# Side-chain chemistry at a minibinder interface with an RNA methyltransferase

The target was an RNA methyltransferase from the Terrabacteria group: MSYDEQLAARVRELVSGEPDLSEQRMFGGLAFLVAGNMAVAAIGQGGLMVRVDPEQLDAILAAGARAMEMRGREMRGWVVLDGNALRGQHELASWVELGIARARSLPGKP

The starting design was an 85-residue helical minibinder: SEKEKVSKLVQKYIGEFELLKDMISDHPKLSKERKILDKEYLETIKKADNSLESLKKTAKQINKLVEKMLKLYDIIIAEEKKANQ

Structure prediction before any mutation:
Amino acid sequence: MSYDEQLAARVRELVSGEPDLSEQRMFGGLAFLVAGNMAVAAIGQGGLMVRVDPEQLDAILAAGARAMEMRGREMRGWVVLDGNALRGQHELASWVELGIARARSLPGKP
Amino acid sequence: SEKEKVSKLVQKYIGEFELLKDMISDHPKLSKERKILDKEYLETIKKADNSLESLKKTAKQINKLVEKMLKLYDIIIAEEKKANQ
């Protein structure tokens, strides 16, 4: 299963100047990490996983994101955006910056 | 095919483990438990090959490790509720 190459390229452009940026392939996606912390991931069908501040979660869900769940558990601090919400580059940039800012707020990893 | 289905499960479980590892990696109380699970995970990946039998074993083992990581996650969430009171 592959991720959306066009979305990944758009994200890569937005984060290309970020220090300590790395990429990691994952199931059905390509994760972008800052200082070893996952910030966003381009997943299949144009979707994007975004790391967020859990205290801002209600506002983020109201803006059209979905809570991420794994095996019946909400993964607090992660949301998913569908491709329709990401068609504009300004909208994508806004979500990507949110994930980058959250990842930068965390202790760095080796 | 059965091999393709099992391979997709392995990749799914790998993704789940890696996300959980990232989410809980700096929690100080759980560092020992996390390191044990990560070591078992890395050993499982090292032993894996592309045969159907190996993929089945790998899927079972990583699935168990994901469940154990989720138990650590549950502890973290419970502690977050406590800290917010």

The site combined a hydrophobic patch (target Met49, Met68, Met70, Met75 and Trp78) with several basic residues. Binder helix 1 laid Leu19, Leu20 and Met23 on the patch, while its Asp22 paired with target Arg51 and Lys109. Helix 3 ran along the target loop carrying Arg71, Arg73 and Arg76.

All structures and outcomes here were computed predictions, and none was checked by experiment. Each variant was built on and compared with the best design so far, called the reference. Substitutions always refer to the binder.

## 1. Q11D and E18L

The Q11D/E18L variant was predicted to bind the target better. Binder Glu18 had only grazed target Gln24 and Met38, whereas Leu18 settled against Gln24. Binder Asp11 kept little of the glutamine's contact with target Phe27, and binder Leu19 exchanged target Met70 for Met75. The new packing at position 18 may have supplied the gain, although neither substitution was tested alone. This variant became the reference.

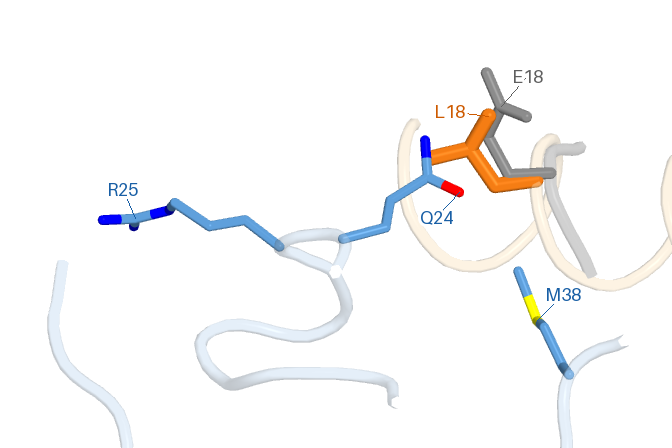
E18L beside target Gln24, Arg25 and Met38, with the old side chain gray, the new one orange and target residues blue. In every panel, a dashed line is a polar contact in that particular model; the description keeps to bonds found in a majority of the models.

## 2. Y13E and D22Y

In silico, Y13E with D22Y lowered affinity for the target. Binder Asp22 had formed salt bridges with target Arg51 and Lys109 and a hydrogen bond to the Met38 backbone. Tyrosine lost these, reaching toward target Gln24 and Leu33, and the pose shifted. Position 13 only brushed target Arg71 before and after, so the missing carboxylate at 22 was the likelier cause.

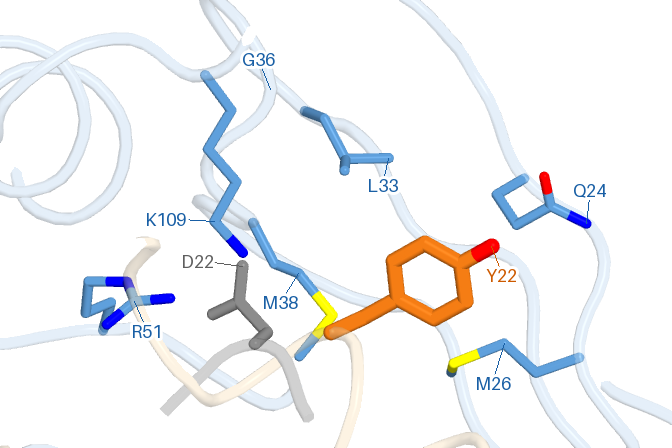
D22Y among target Gln24, Leu33, Met38, Arg51 and Lys109.

## 3. S25Q and E67D

Once S25Q and E67D were made, the binder was expected to grip about as tightly as the reference. Binder Gln25 lay against target Lys109 without the serine's hydrogen bond, and binder Asp67 preserved the salt bridge to target Arg71. Neither that hydrogen bond nor the acid's length seemed critical. The reference was kept.

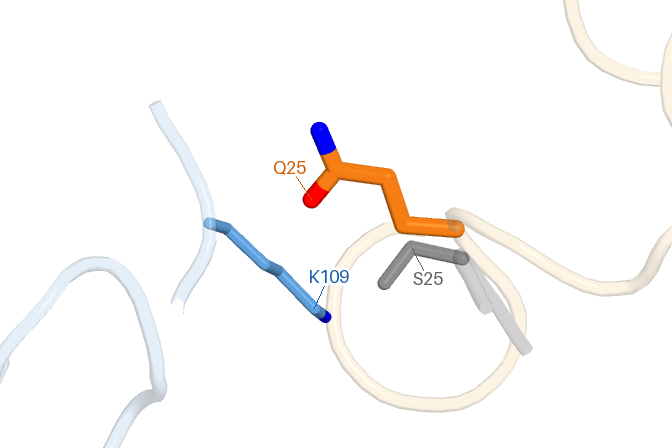
S25Q next to target Lys109.

## 4. D22S, S25A and E67K

With D22S, S25A and E67K applied, predicted binding was reduced. Binder Ser22 and Ala25 gave up the polar links to target Met38, Arg51 and Lys109, and the binder moved on the site. Binder Lys67 replaced a salt bridge to target Arg71 with a like charge. Removing acids from beside such a basic surface plausibly explained the loss.

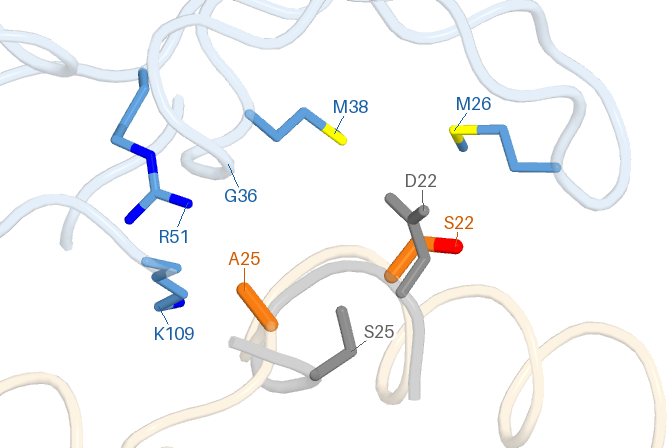
D22S and S25A near target Met38, Arg51 and Lys109, with the old binder laid onto the new pose.

## 5. D11W and G15V

The D11W/G15V variant's modelled grip was far looser than before. Binder Trp11 spread across target Met26 through Gly29, while Val15 scarcely reached the target. Elsewhere, binder Leu19 lost target Met75, binder Asp22 lost its bond to the target Met38 backbone, and binder Glu80 lost its salt bridge to target Arg76. The added bulk may have gained local contact by unseating more valuable interactions.

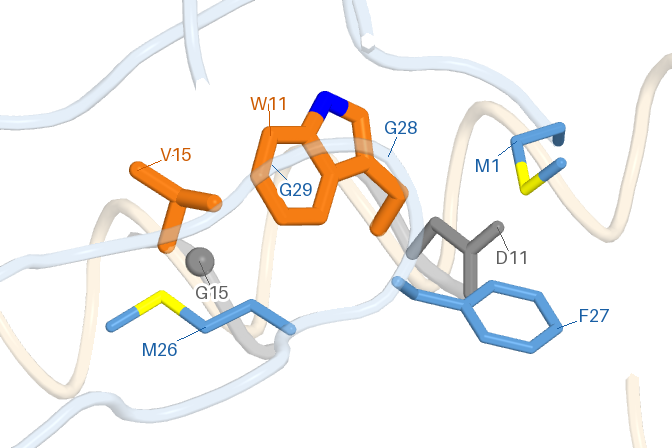
D11W and G15V beside target Met26, Phe27, Gly28 and Gly29.

## 6. D26L, T44V and K82A

Engineered into the reference, D26L, T44V and K82A tightened predicted binding. Binder Asp26 had made only glancing contact with target Pro107 and Lys109, but Leu26 rested against target Leu106. Binder positions 44 and 82 had no lasting contact with the target, making the hydrophobic pairing of leucines the most plausible explanation. All three substitutions were carried forward in the new reference.

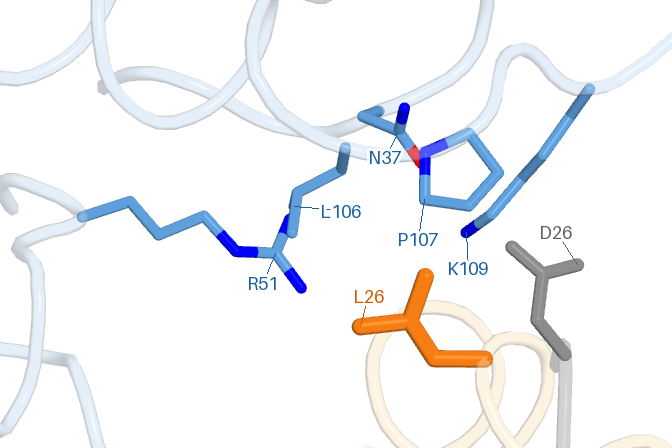
D26L near target Leu106, Pro107 and Lys109.

## 7. K8A and K57R

The K8A/K57R variant was predicted to bind about equally well. Neither position, in binder helices 1 and 3 respectively, engaged the target consistently before or after. Binder Leu19 picked up target Met70 without evident benefit, and the reference stayed.

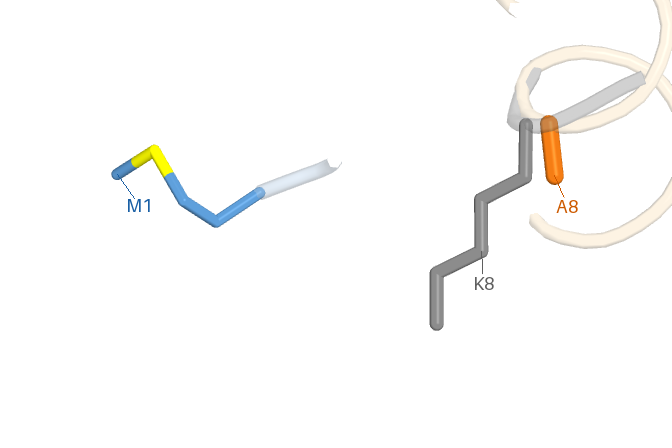
K8A with target Met1.

## 8. L26N, D49T and N63D

Together, L26N, D49T and N63D lowered the computed affinity. Binder Asn26 lost the leucine's packing against target Leu106 and merely skimmed the surrounding residues. Binder Asp63 turned a hydrogen bond with target Arg71 into a salt bridge, and loop position 49 stayed out of the interface. The lost nonpolar contact was the likeliest cost.

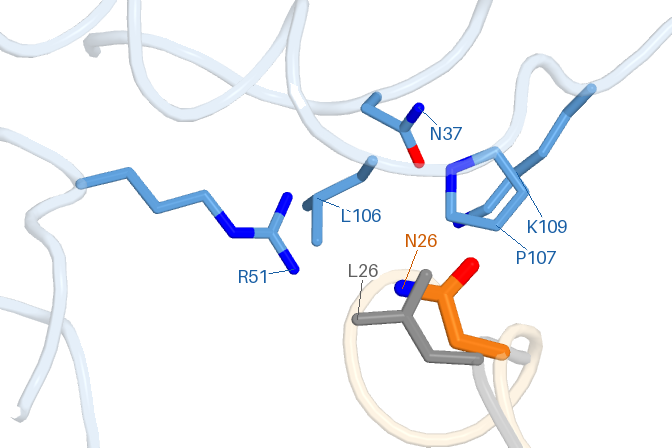
L26N among target Asn37, Arg51, Leu106, Pro107 and Lys109.

## 9. I36K and N63D

After I36K and N63D were introduced, the modelled binder held on about as tightly as the reference. Binder Asp63 again paired with target Arg71, while position 36 in helix 2 formed no stable contact. The salt bridge apparently offered little over the hydrogen bond, and it also seemed an unlikely cause of variant 8's decline. Neither substitution was retained.

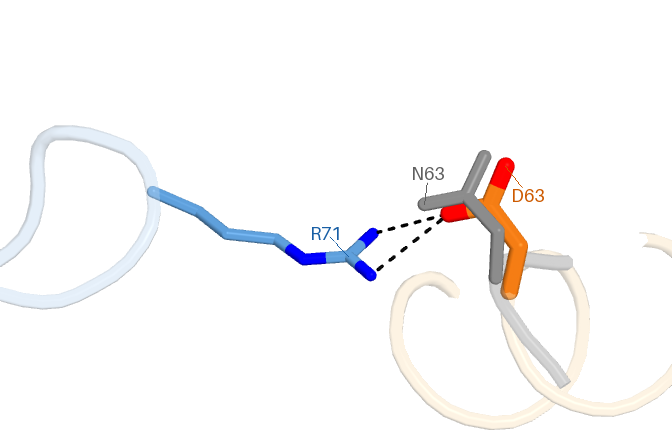
N63D beside target Arg71.

## 10. H27N and A82K

With H27N and A82K in place, predicted binding was maintained. Neither binder position held a contact with the target, and the reference was unchanged. Restoring binder Lys82 at no apparent cost suggested that K82A had contributed little to variant 6.

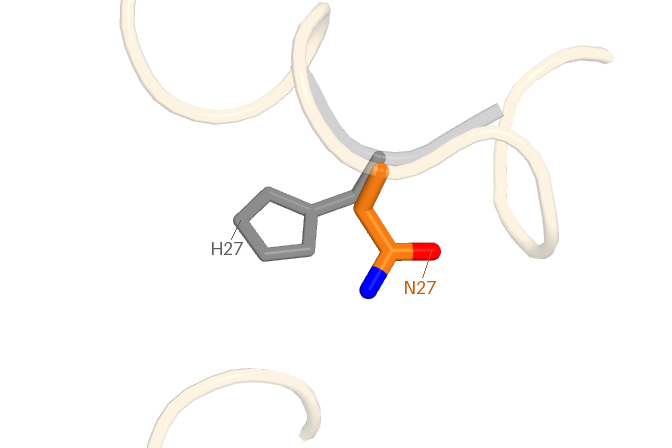
H27N, with no target residue close enough to draw.

## 11. Y73F and D74E

The Y73F/D74E variant's computed grip was looser than the reference's. Binder Phe73 still leaned on target Met75 but lacked the hydroxyl that had bonded to the backbone of target Glu74 and Arg76. Binder Glu74 kept the salt bridge to target Arg73, whereas binder Glu80 and Leu19 lost target Arg76 and Met75, respectively. The hydroxyl probably helped hold helix 3 against this loop.

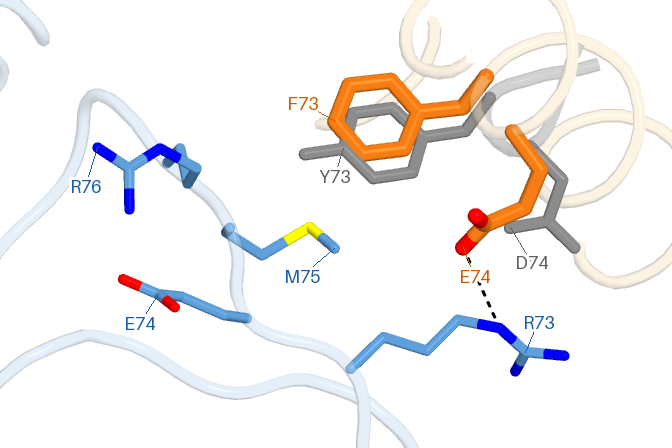
Y73F and D74E along target Arg73, Glu74, Met75 and Arg76.

## 12. L18V, D22N and L26A

Built into the reference, L18V, D22N and L26A greatly loosened predicted binding. Binder Asn22, similar to aspartate in shape but neutral, lost the salt bridges and hydrogen bonds at that position. Binder Ala26 fell short of target Leu106, and binder Val18 met target Met26 instead of Gln24. The pose changed, and binder Leu19 left target Met68, Met75 and Trp78. Several losses probably added up.

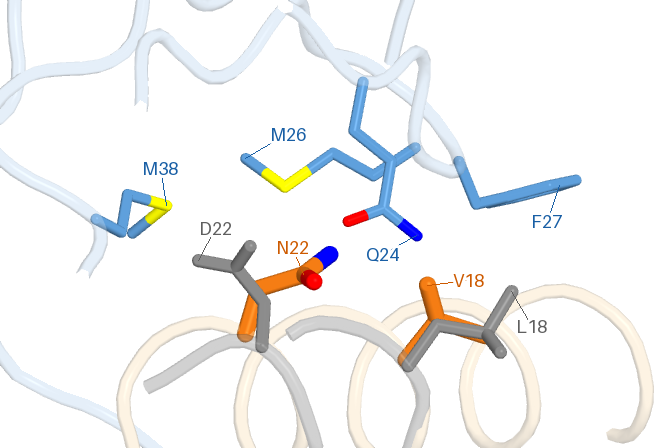
D22N and L18V near target Gln24, Met26 and Met38, with the old binder laid onto the new pose.

## 13. L18I and L26N

The L18I/L26N variant was predicted to bind worse. Binder Ile18, β-branched like valine, also switched from target Gln24 to Met26, and binder Asn26 again gave up target Leu106. Because L26N had already accompanied a decline, the isoleucine's own effect remained uncertain.

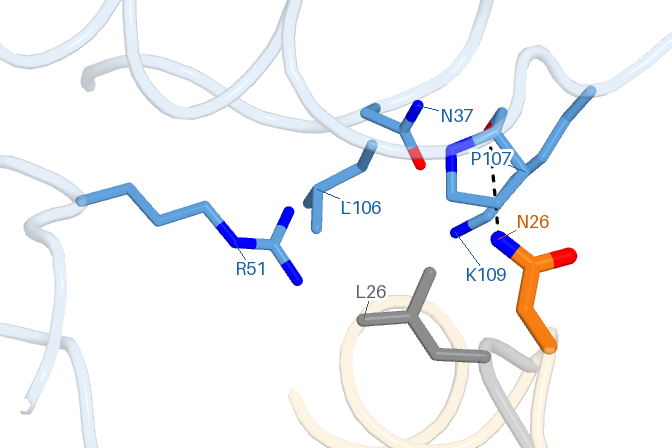
L26N near target Asn37, Leu106, Pro107 and Lys109.

## 14. E16Q and L70W

In silico, E16Q with L70W sharply lowered affinity. Binder Gln16 formed a hydrogen bond with target Arg71 where glutamate had made a salt bridge. Binder Leu70 had lain against target Arg71 and Arg73, and tryptophan left Arg71 for Met70 and Met75. Binder Tyr73 also lost its bond to the target Glu74 backbone. Lost charge, crowding of the loop or both could have been responsible.

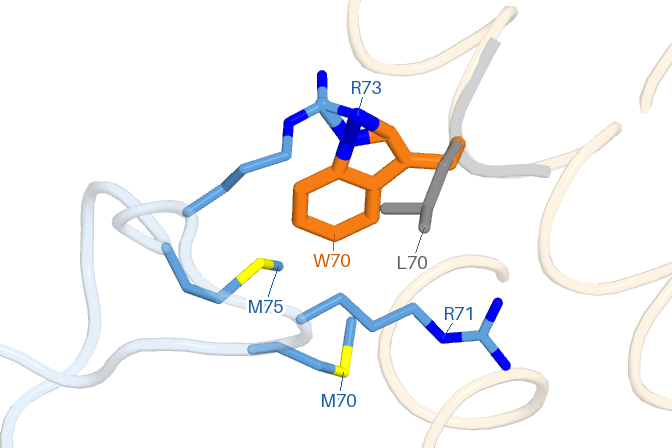
L70W among target Met70, Arg71, Arg73 and Met75.

## 15. M23I, L26N and I36K

Once M23I, L26N and I36K were made, the binder was expected to grip more loosely. Binder Ile23 kept target Trp78 but lost Met75. Binder Asn26 this time hydrogen-bonded to target Asn37 and Arg51 in place of the Leu106 contact, and position 36 remained uninvolved. The polar bonds apparently did not repay the lost packing, perhaps because water competes for such groups.

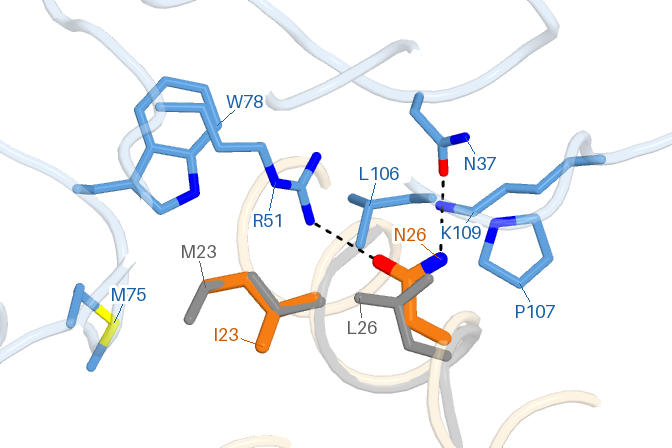
L26N and M23I with target Asn37, Arg51, Met75, Trp78 and Leu106.

## 16. M23L and L26D

With M23L and L26D applied, modelled binding was greatly reduced. Binder Leu23 kept target Met75 but lost Trp78, the reverse of isoleucine, suggesting that methionine's longer, flexible chain was better suited to spanning both. Binder Asp26 also surrendered target Leu106, so the decline could not be assigned to position 23 alone.

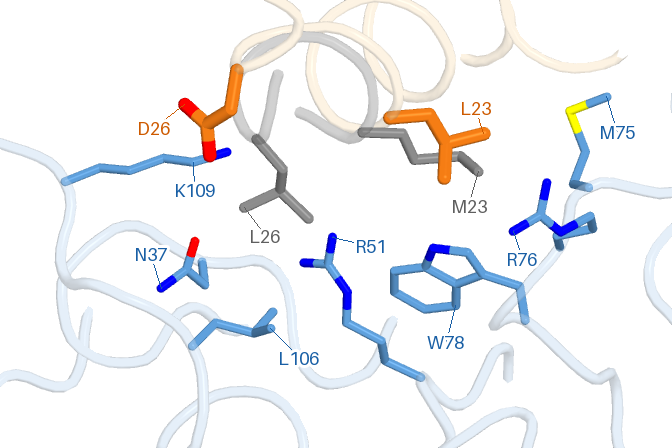
M23L and L26D with target Met75, Trp78, Leu106 and Lys109.

## 17. L19V and L70Q

The L19V/L70Q variant's predicted grip was far looser than before. Binder Leu19 had reached target Met49, Met68, Met75 and Trp78, but the shorter valine retained only Met68. Binder Gln70 kept target Arg73 and released Arg71, while binder Tyr73 and Glu80 lost their polar links to that loop. An underfilled hydrophobic patch and a less secure helix 3 probably both contributed.

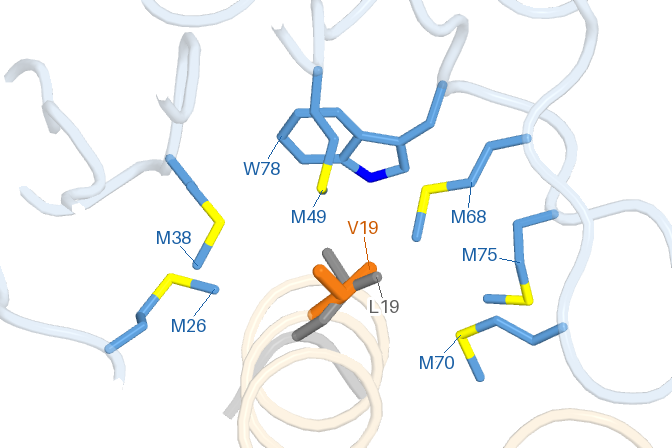
L19V facing target Met49, Met68, Met75 and Trp78.

## The resulting design

Variant 6 was the best overall, carrying Q11D, E18L, D26L, T44V and K82A: SEKEKVSKLVDKYIGEFLLLKDMISLHPKLSKERKILDKEYLEVIKKADNSLESLKKTAKQINKLVEKMLKLYDIIIAEEKAANQ

It was predicted to bind far better than the starting design, and its interface was modelled with confidence.

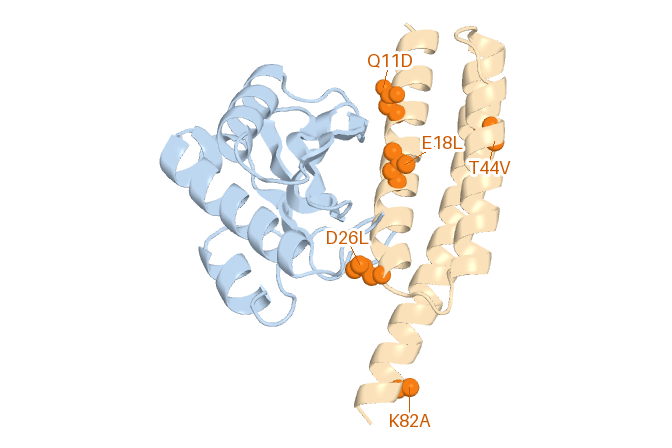
The final complex, with the target pale blue, the binder pale orange and side chains that differ from the start as orange spheres.

## What this target wanted from a binder

Substitutions always came in groups, so preferences at single positions remained inferences. On binder helix 1, the predictions favored nonpolar side chains with enough reach: Leu19 in the methionine-rich patch, Met23 across target Met75 and Trp78, Leu26 against target Leu106 and, less certainly, Leu18 against target Gln24. They also favored aspartate at binder position 22, paired with target Arg51 and Lys109. Every variant that replaced it shifted the pose and fared worse.

Along the target's arginine-rich loop, the predictions favored keeping the binder's acids at 16, 74 and 80, leucine at 70, and tyrosine at 73 for its bonds to the target backbone. They disfavored combined bulk at binder positions 11 and 15, small or polar residues at 26, branched replacements at 23 and a shorter side chain at 19. New contacts brought no predicted benefit when they came at the expense of these central interactions.